# Design review: an antibody Fv against an insect OTU domain

The target was an OTU domain-containing protein from Endopterygota, possibly a single domain of a larger protein. Its site consisted of helices and neighbouring loops, where lysines and arginines lay beside nonpolar side chains.

Target sequence: MKREVLKIQGLLVPHHVVPIKGDGSCLFRALSFLIFNSQKQAPLVRRQIVQLVASDWHSFGILSHDANGDNYRSSADYLEEMSQPYCYGGYCELKAAARIYNYRFEVFRSGELYADAGNHGRAVRRLRFTRDLSCGHFDAYVPA

Starting Fv: VH: EVQLVQSGPELKKPGASVKVSCKASGYTFTTYFINWVRQAPGQGLEWMGWIDTITGSPTYADDFKGRFVFSLDTSVSTAYLQISSLKAEDTAVYYCEREDPDDNWGQGTLVTVSS VL: DIQVTQSPSSLSASVGDRVTITCITSTDIDDYLNWYQQKPGKVPKLLISGADDLQPGVPSRFSGSGSGTDFTLTISSLQPEDVATYYCLQYDVDPLTFGQGTKVEIK

In silico complex, binder last:
């Protein structure tokens, strides 16, 4: 299992990388692993997140991003597109996950905190974000 | 322990209404959707839809749009299925099920519709 | 909607026989398929999640395989307590769809 070091509150803390299948569902697979200890609940996780975002559009709509990086124009457009299994999730969906599952999610890029969602003091779950030429990828971290 | 406890069996005449309850315990009710599943006597399982326990927003499978209504009372961690204008073909066992990897089903509620 | 075709609709086998049940989906659902067992008068019980993940407490004679559109539940050595109806469920995309069921009996 690949091992990486994360900078957490000024300390270098080793973690194992849990590889996630690299497709449009990778955020939801990573969250499925971090919440349910299995990548196979990704459709459940996607469904719950997408429904919350669409149902509370005033809170989430400005965080939403389509394939071009623009906000979705409506909750109906968001729901239709983001319900598809190949559609990538991002920060909007991470914020929703933190609210649904009551975790703090911390996203690391190159060993440093890149983004976070959820209240301090909640149980922490950590994601690995990598970027290639076309799109980003999410893996999960577990403490070493 | 997670439990889903449904209301007891119902005997109704055609044209009446019924409301089945599904009371959840042992977890934070708003974490998971509640599915409803129908099984007519001697028949297979049919997914009817779900209800979002945060917002109360239901989603119905096409065959269940109309006379079937999902609702919640989050103050008592309870989901409801209401069926109006009951028909004989609505005779079935109705299950609630928590959408989660841990396989949590209610015990089922038999609704019998006969003249 | 994703069509799920389960076969056979029923089968009869002897104790100790290997039993296979198949589900074929109309579109690629990756590995997002569950297998349930339902004994008469009982609630369905999840046996296998995500095509091949055996649930805790389920006997090891049960196994699942497949991805994409073709999925199989196998009972390696049929036991008397395995008499039940078995269902698959695709959970990739709503509406969720069950297979029609396979009734398994002992000869």
């Amino acid at each position: 299992m690949k091992r990486e070091v994360l900078k957490i509150q000024g300390l270098l803390v080793p973690h194992h990388v849990v590889p996630i299948k690299g497709d449009g569902s990778c955020l939801f697979r990573a969250l499925s692993f971090l919440i349910f200890n299995s990548q196979k609940q990704a459709p459940l996780v996607r469904r719950q997140i997408v429904q919350l975002v669409a149902s509370d559009w005033h809170s989430f709509g400005i965080l939403s991003h389509d394939a071009n990086g623009d906000n979705y124009r409506s909750s109906a457009d968001y729901l239709e597109e983001m319900s598809q299994p190949y559609c990538y999730g991002g920060y909007c969906e991470l914020k929703a996950a933190a609210r649904i599952y009551n975790y703090r999610f911390e996203v690391f890029r190159s060993g440093e905190l890149y983004a976070d969602a959820g209240n301090h003091g909640r149980a922490v779950r950590r994601l690995r974000f990598t970027r290639d030429l076309s799109c980003g990828h999410f893996d999960a971290y577990v403490p070493a | 322990e997670v439990q889903l406890v449904q209301s007891g069996p119902e005997l109704k005449k055609p044209g009446a209404s019924v409301k089945v309850s599904c009371k959840a315990s042992g977890y934070t009710f708003t974490t998971y959707f509640i599915n409803w599943v129908r099984q007519a006597p001697g028949q297979g399982l049919e997914w009817m839809g779900w209800i979002d326990t945060i917002t109360g927003s239901p989603t119905y499978a096409d065959d269940f749009k109309g006379r079937f209504v999902f609702s919640l009372d989050t103050s008592v961690s309870t989901a409801y299925l209401q069926i109006s204008s009951l028909k004989a073909e609505d005779t079935a066992v109705y299950y609630c099920e928590r959408e989660d990897p841990d396989d949590n089903w209610g015990q089922g509620t038999l609704v019998t519709v006969s003249s | 909607d994703i069509q799920v075709t389960q076969s056979p609709s029923s089968l009869s086998a002897s104790v100790g026989d290997r039993v296979t049940i198949t589900c074929i989906t109309s579109t690629d659902i990756d590995d997002y398929l569950n297998w349930y067992q339902q004994k008469p008068g009982k609630v369905p019980k999840l046996l296998i999640s995500g095509a091949d993940d055996l649930q805790p407490g389920v006997p090891s004679r049960f196994s699942g395989s497949g991805s994409g559109t073709d999925f199989t539940l196998t009972i390696s050595s049929l036991q008397p307590e395995d008499v039940a109806t078995y269902y698959c469920l695709q959970y990739d995309v709503d509406p969720l769809t069950f297979g029609q069921g396979t009734k398994v009996e002992i000869k």

Nothing was measured: the structures were predictions, and every outcome was inferred from them. Binder residues are marked HC (heavy chain) or LC (light chain) and numbered sequentially along each chain, and unmarked residues belong to the target. Each candidate was built on, and compared with, the best design so far, called the template.

## Candidate 1

With HC Tyr32 to Phe and LC Asp31 to Glu, this candidate was predicted to bind more strongly than the starting template. In CDR-H1, either ring rested against Phe36. In CDR-L1, the longer glutamate kept its contact with Lys40 and added a salt bridge to Arg29, a plausible source of the gain, although neither edit was isolated here. Both were carried forward.

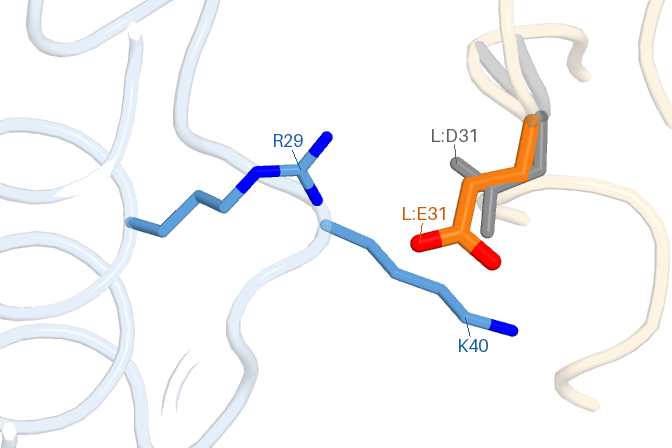
LC Asp31 to Glu beside Arg29 and Lys40, with the old side chain gray, the new one orange and target residues blue. These views use one predicted model apiece and draw its polar contacts as dashes; the text counts only contacts that most of the models share.

## Candidate 2

Taking on HC Thr31 to Ser and LC Asp92 to Asn made little difference to predicted binding. HC Ser31 kept the backbone hydrogen bond to Gln48 but lost threonine's packing against Tyr101. In CDR-L3, LC Asn92 gave up a backbone hydrogen bond to Arg47 and only grazed the target. The template stood.

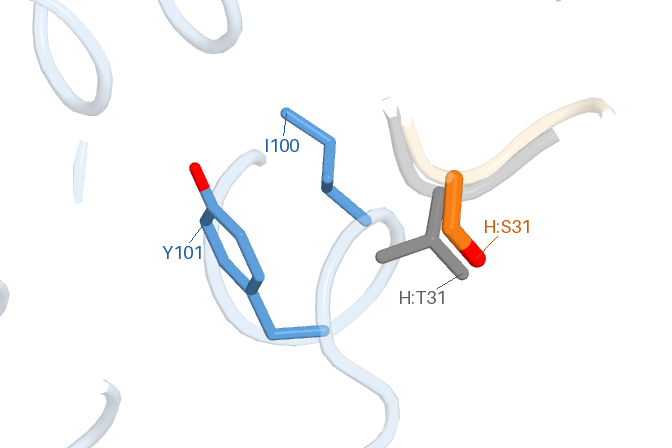
HC Thr31 to Ser, with Ile100 and Tyr101.

## Candidate 3

HC Phe33 to Pro with LC Asp30 to Gln seemed to leave computed affinity intact. Proline traded the ring's contacts with Arg47 and Gln51 for one with Leu44. Glutamine replaced salt bridges to Lys21 and Arg29 with hydrogen bonds to Arg29 and Tyr86, and removed a like charge near Asp23. Gains and losses may have cancelled, and neither edit was kept.

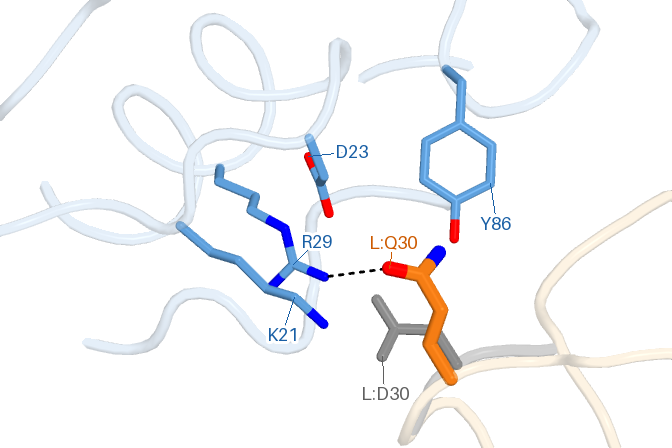
LC Asp30 to Gln among Lys21, Asp23, Arg29 and Tyr86.

## Candidate 4

Judged against the template, LC Asp92 to Asn alone gave a firmer modelled hold, and it was adopted. The contacts did not explain this, since the backbone hydrogen bond to Arg47 gave way to glancing contact with Pro43 and Pro85. The result suggested that HC Ser31 had offset this benefit in candidate 2.

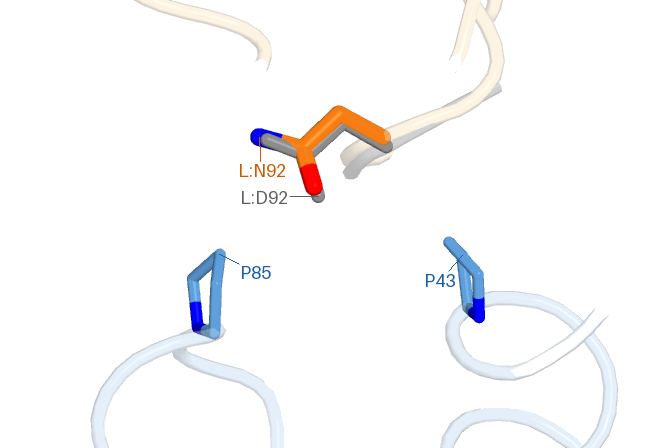
LC Asp92 to Asn near Pro43 and Pro85.

## Candidate 5

Versus the template, the candidate with HC Asp100 to Ser and LC Tyr32 to Phe was predicted to be the stronger binder. Serine removed a charge from CDR-H3 near the nonpolar Leu44, perhaps easing the cost of shedding water, though contact remained marginal. LC Phe32 lost tyrosine's hydrogen bond to Arg29 but still lay against Lys40 and Pro43. Both edits entered the template.

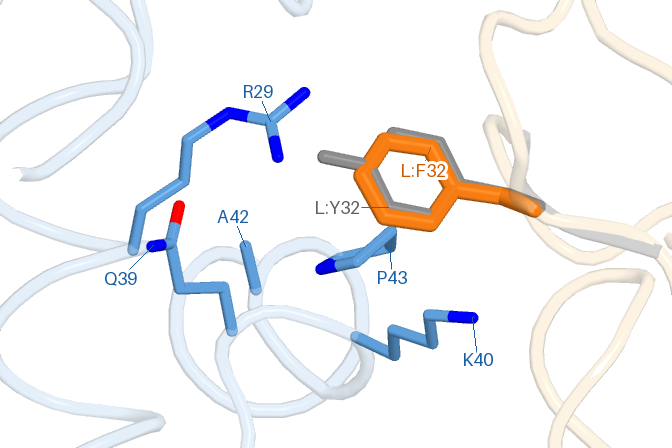
LC Tyr32 to Phe, with Arg29, Lys40 and Pro43.

## Candidate 6

Introducing HC Ser57 to Lys and HC Glu99 to Gln left expected binding about the same. The lysine, in CDR-H2, lost serine's hydrogen bond to Gln51. HC Gln99 stayed against Leu44 and held Arg47 by a hydrogen bond instead of a salt bridge. LC Asp94 formed its own bridge to Arg47, possibly compensating. Neither edit was retained.

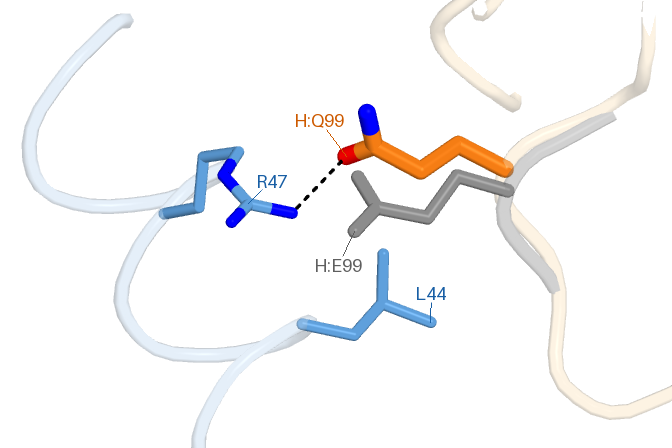
HC Glu99 to Gln beside Leu44 and Arg47.

## Candidate 7

LC Phe32 to Tyr with LC Asn92 to Leu appeared to preserve predicted affinity. Tyrosine restored the hydrogen bond to Arg29, while leucine settled against Pro85 and bonded to Arg47 through its backbone. The added contacts brought no evident advantage, so the template was unchanged.

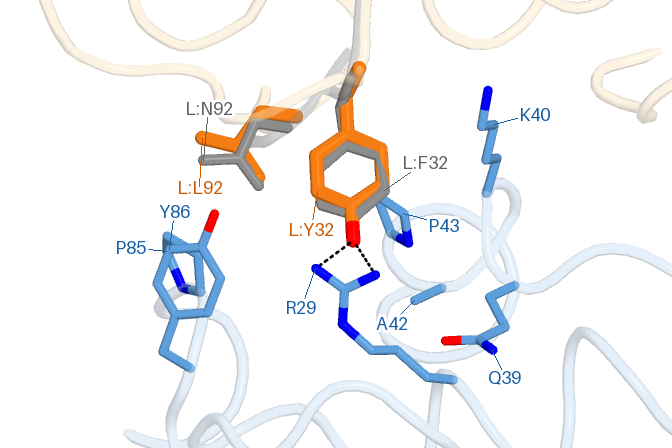
LC Phe32 to Tyr and LC Asn92 to Leu, with Arg29, Lys40, Pro43 and Pro85.

## Candidate 8

With LC Tyr91 to Leu and LC Asn92 to Asp, the modelled hold was looser than the template's. LC Tyr91, in CDR-L3, had covered Pro43 and hydrogen-bonded to the Lys40 backbone, whereas leucine kept only the backbone bond to Arg47. LC Asp92 made the same faint contacts as asparagine but undid an earlier gain, so either edit could have contributed. Both were dropped.

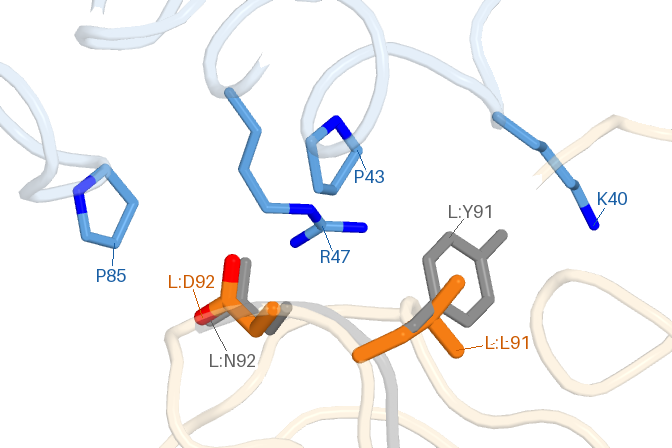
LC Tyr91 to Leu and LC Asn92 to Asp, with Lys40, Pro43, Arg47 and Pro85.

## Candidate 9

The candidate carrying HC Ser100 to Asp and LC Asp53 to Asn was predicted to bind more weakly than the template. In CDR-L2, the neutral asparagine still touched Lys40 but lost the salt bridge, although LC Glu31 gained one to that lysine. HC Asp100 returned a charge near Leu44. The two effects could not be separated, and neither edit was kept.

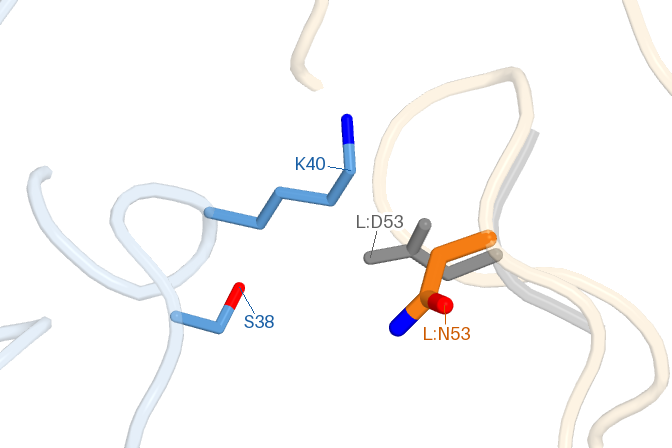
LC Asp53 to Asn near Ser38 and Lys40.

## Candidate 10

Making LC Asn92 to Leu alone produced no appreciable change in computed binding, and the template stood. Leucine again replaced faint contacts with packing against Pro85 and a backbone bond to Arg47. Since candidate 7 had fared similarly, the hydroxyl of LC Tyr32 probably mattered little.

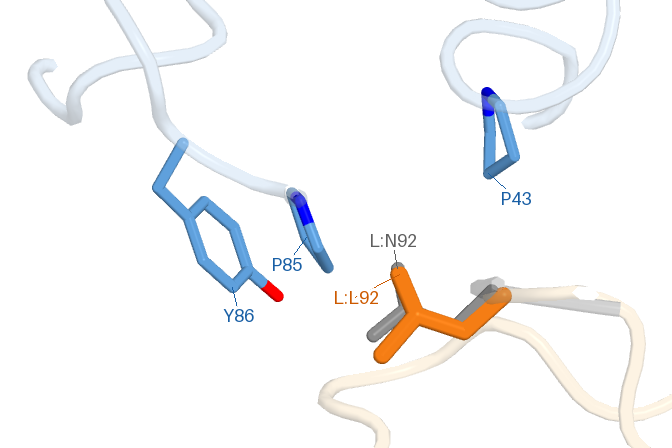
LC Asn92 to Leu, with Pro43, Pro85 and Tyr86.

## Candidate 11

HC Phe32 to Tyr seemed to leave predicted affinity where it was. Both rings met Phe36, and the template kept phenylalanine. This reversal pointed to LC Glu31 as the likelier source of the gain in candidate 1.

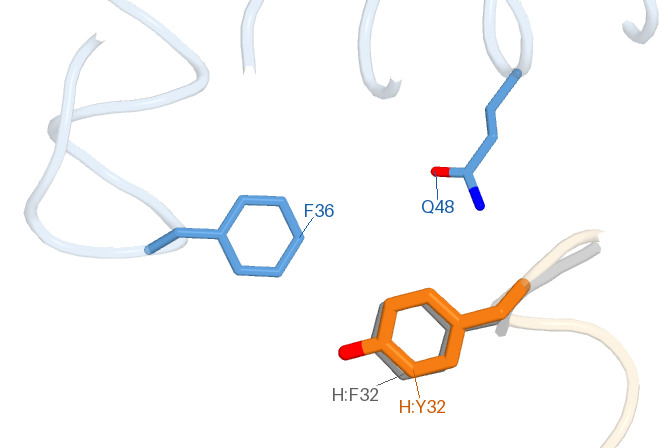
HC Phe32 to Tyr beside Phe36 and Gln48.

## Candidate 12

Judged against the template, HC Thr31 to Leu with LC Tyr91 to Trp gave a far looser modelled hold. HC Leu31 preserved the backbone bond to Gln48. Tryptophan lay against Gln41 and Pro43 but lost the hydrogen bonds to Lys40 and Arg47. The larger ring may have fitted poorly, though a cost from the leucine could not be excluded. Both were discarded.

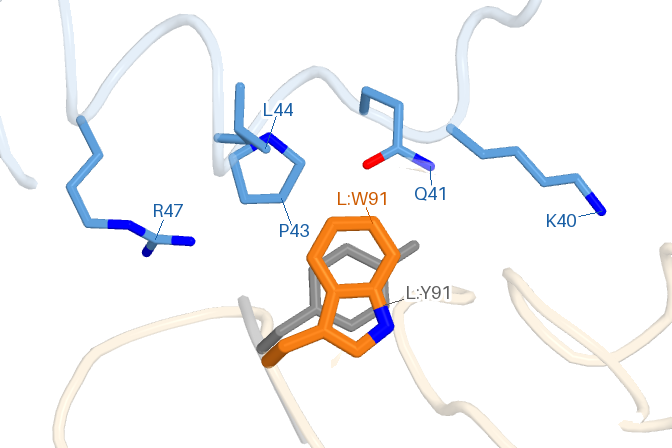
LC Tyr91 to Trp among Lys40, Gln41, Pro43, Leu44 and Arg47.

## Candidate 13

With HC Ser57 to Thr and LC Val93 to Met, the candidate was predicted to bind about as well as the template. Threonine packed against Gln51 where serine had hydrogen-bonded, and methionine met Pro85 as valine had. The extra bulk found no new partner, and neither edit went forward.

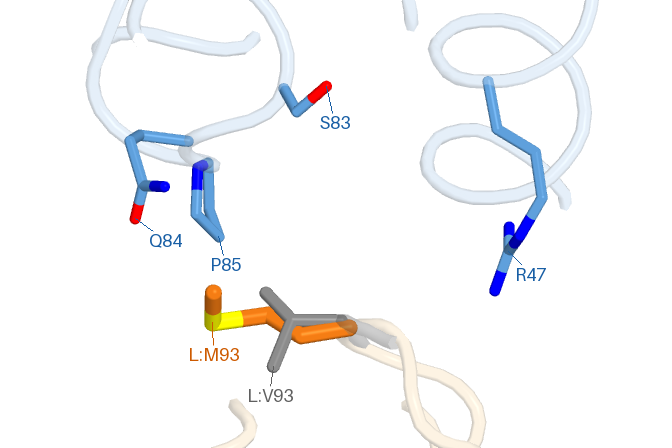
LC Val93 to Met, with Arg47, Ser83, Gln84 and Pro85.

## Candidate 14

Taking on LC Tyr91 to Arg resulted in a loss of predicted binding. Arginine kept the backbone bond to Arg47 and hydrogen-bonded to Gln41, but gave up Pro43 and the Lys40 backbone. This lone edit suggested that tyrosine's ring and hydroxyl suited the spot better than a flexible cation near basic residues. The template kept tyrosine.

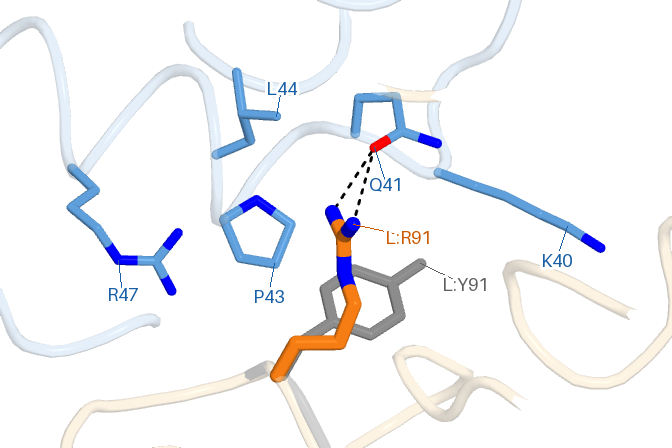
LC Tyr91 to Arg among Lys40, Gln41, Pro43, Leu44 and Arg47.

## Candidate 15

HC Pro101 to Leu with LC Asn92 to Tyr appeared to leave computed affinity intact. At the CDR-H3 position, packing shifted from Phe36 to Lys40 while contact with Gln41 persisted. LC Tyr92 leaned on Pro85, which asparagine had only brushed. The pair was tolerated but not adopted.

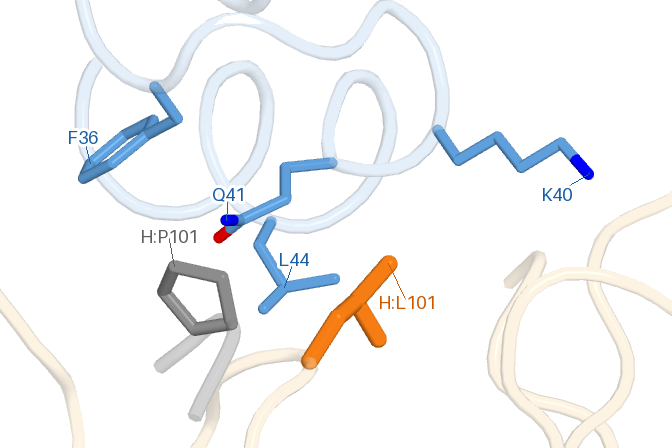
HC Pro101 to Leu, with Phe36, Lys40, Gln41 and Leu44.

## Candidate 16

With LC Gly50 to Tyr and LC Leu96 to Ile, the predicted hold was looser than the template's. Tyrosine replaced glycine's backbone hydrogen bond to Lys40 with packing, and the salt bridges from LC Glu31 to Arg29 and LC Asp52 to Lys40 disappeared. LC Ile96 made fuller contact with Arg47. Bulk in CDR-L2 may have disturbed the charged network, and both edits were dropped.

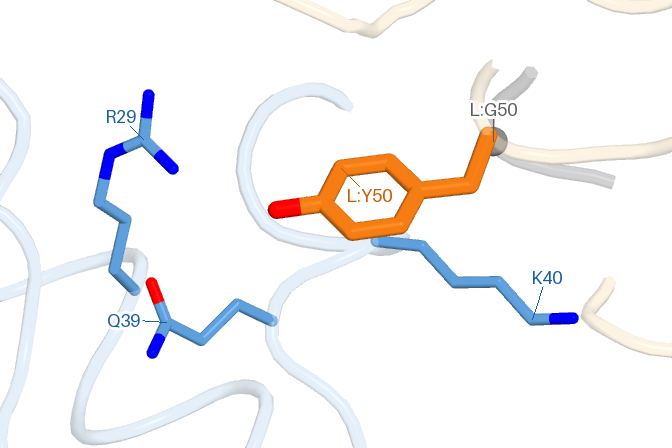
LC Gly50 to Tyr beside Arg29, Gln39 and Lys40.

## Candidate 17

Versus the template, HC Phe32 to Pro with LC Gly50 to Arg made a far weaker predicted binder. Proline left Phe36 for Leu44 and Gln48, and neighbouring HC Thr31 lost its bond to Gln48. LC Arg50 forfeited the backbone bond to Lys40 and brought positive charge close to Arg29. Either disruption could have been costly, and neither edit was kept.

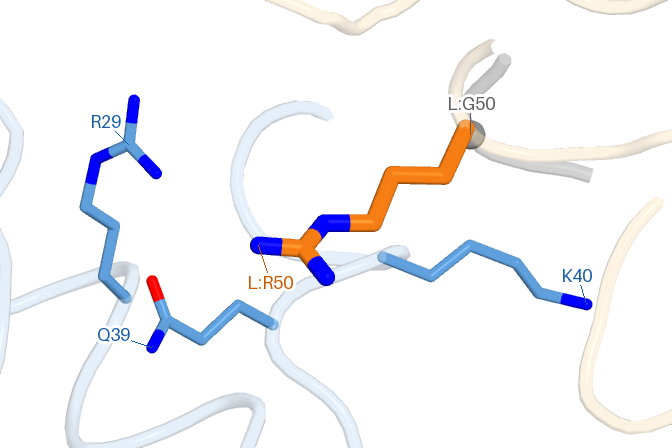
LC Gly50 to Arg beside Arg29, Gln39 and Lys40.

## The final design

Candidate 5 was the best overall, with a confidently modelled interface and far better predicted binding than the start. It carried HC Tyr32 to Phe, HC Asp100 to Ser, LC Asp31 to Glu, LC Tyr32 to Phe and LC Asp92 to Asn.

Final Fv: VH: EVQLVQSGPELKKPGASVKVSCKASGYTFTTFFINWVRQAPGQGLEWMGWIDTITGSPTYADDFKGRFVFSLDTSVSTAYLQISSLKAEDTAVYYCERESPDDNWGQGTLVTVSS VL: DIQVTQSPSSLSASVGDRVTITCITSTDIDEFLNWYQQKPGKVPKLLISGADDLQPGVPSRFSGSGSGTDFTLTISSLQPEDVATYYCLQYNVDPLTFGQGTKVEIK

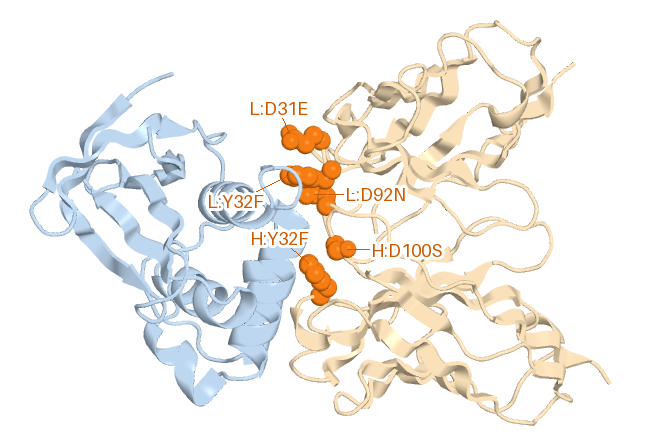
The final complex, with the target pale blue, the binder pale orange and side chains that differ from the start as orange spheres.

## What this target wants from a binder

The predictions favored an acidic LC surface facing Lys21, Arg29 and Lys40, supplied by LC Asp30, LC Glu31, LC Asp52 and LC Asp53. They also favored a small glycine at LC 50 and tyrosine at LC 91, both hydrogen-bonded to Lys40. At the margins, neutral LC Asn92 was preferred to aspartate, and the same probably held for HC Ser100, though it was never changed alone.

Either phenylalanine or tyrosine served at HC 32 against Phe36, and at LC 32 against Lys40 and Pro43. HC Phe33, HC Trp50 and HC Glu99 met Arg47 with rings and an opposite charge, although paired edits replaced the first and last without net loss, and the tryptophan went untested.

The predictions argued against replacing LC Tyr91 and, on the evidence of paired edits only, against bulk or positive charge at LC 50, proline at HC 32 and neutralizing LC Asp53.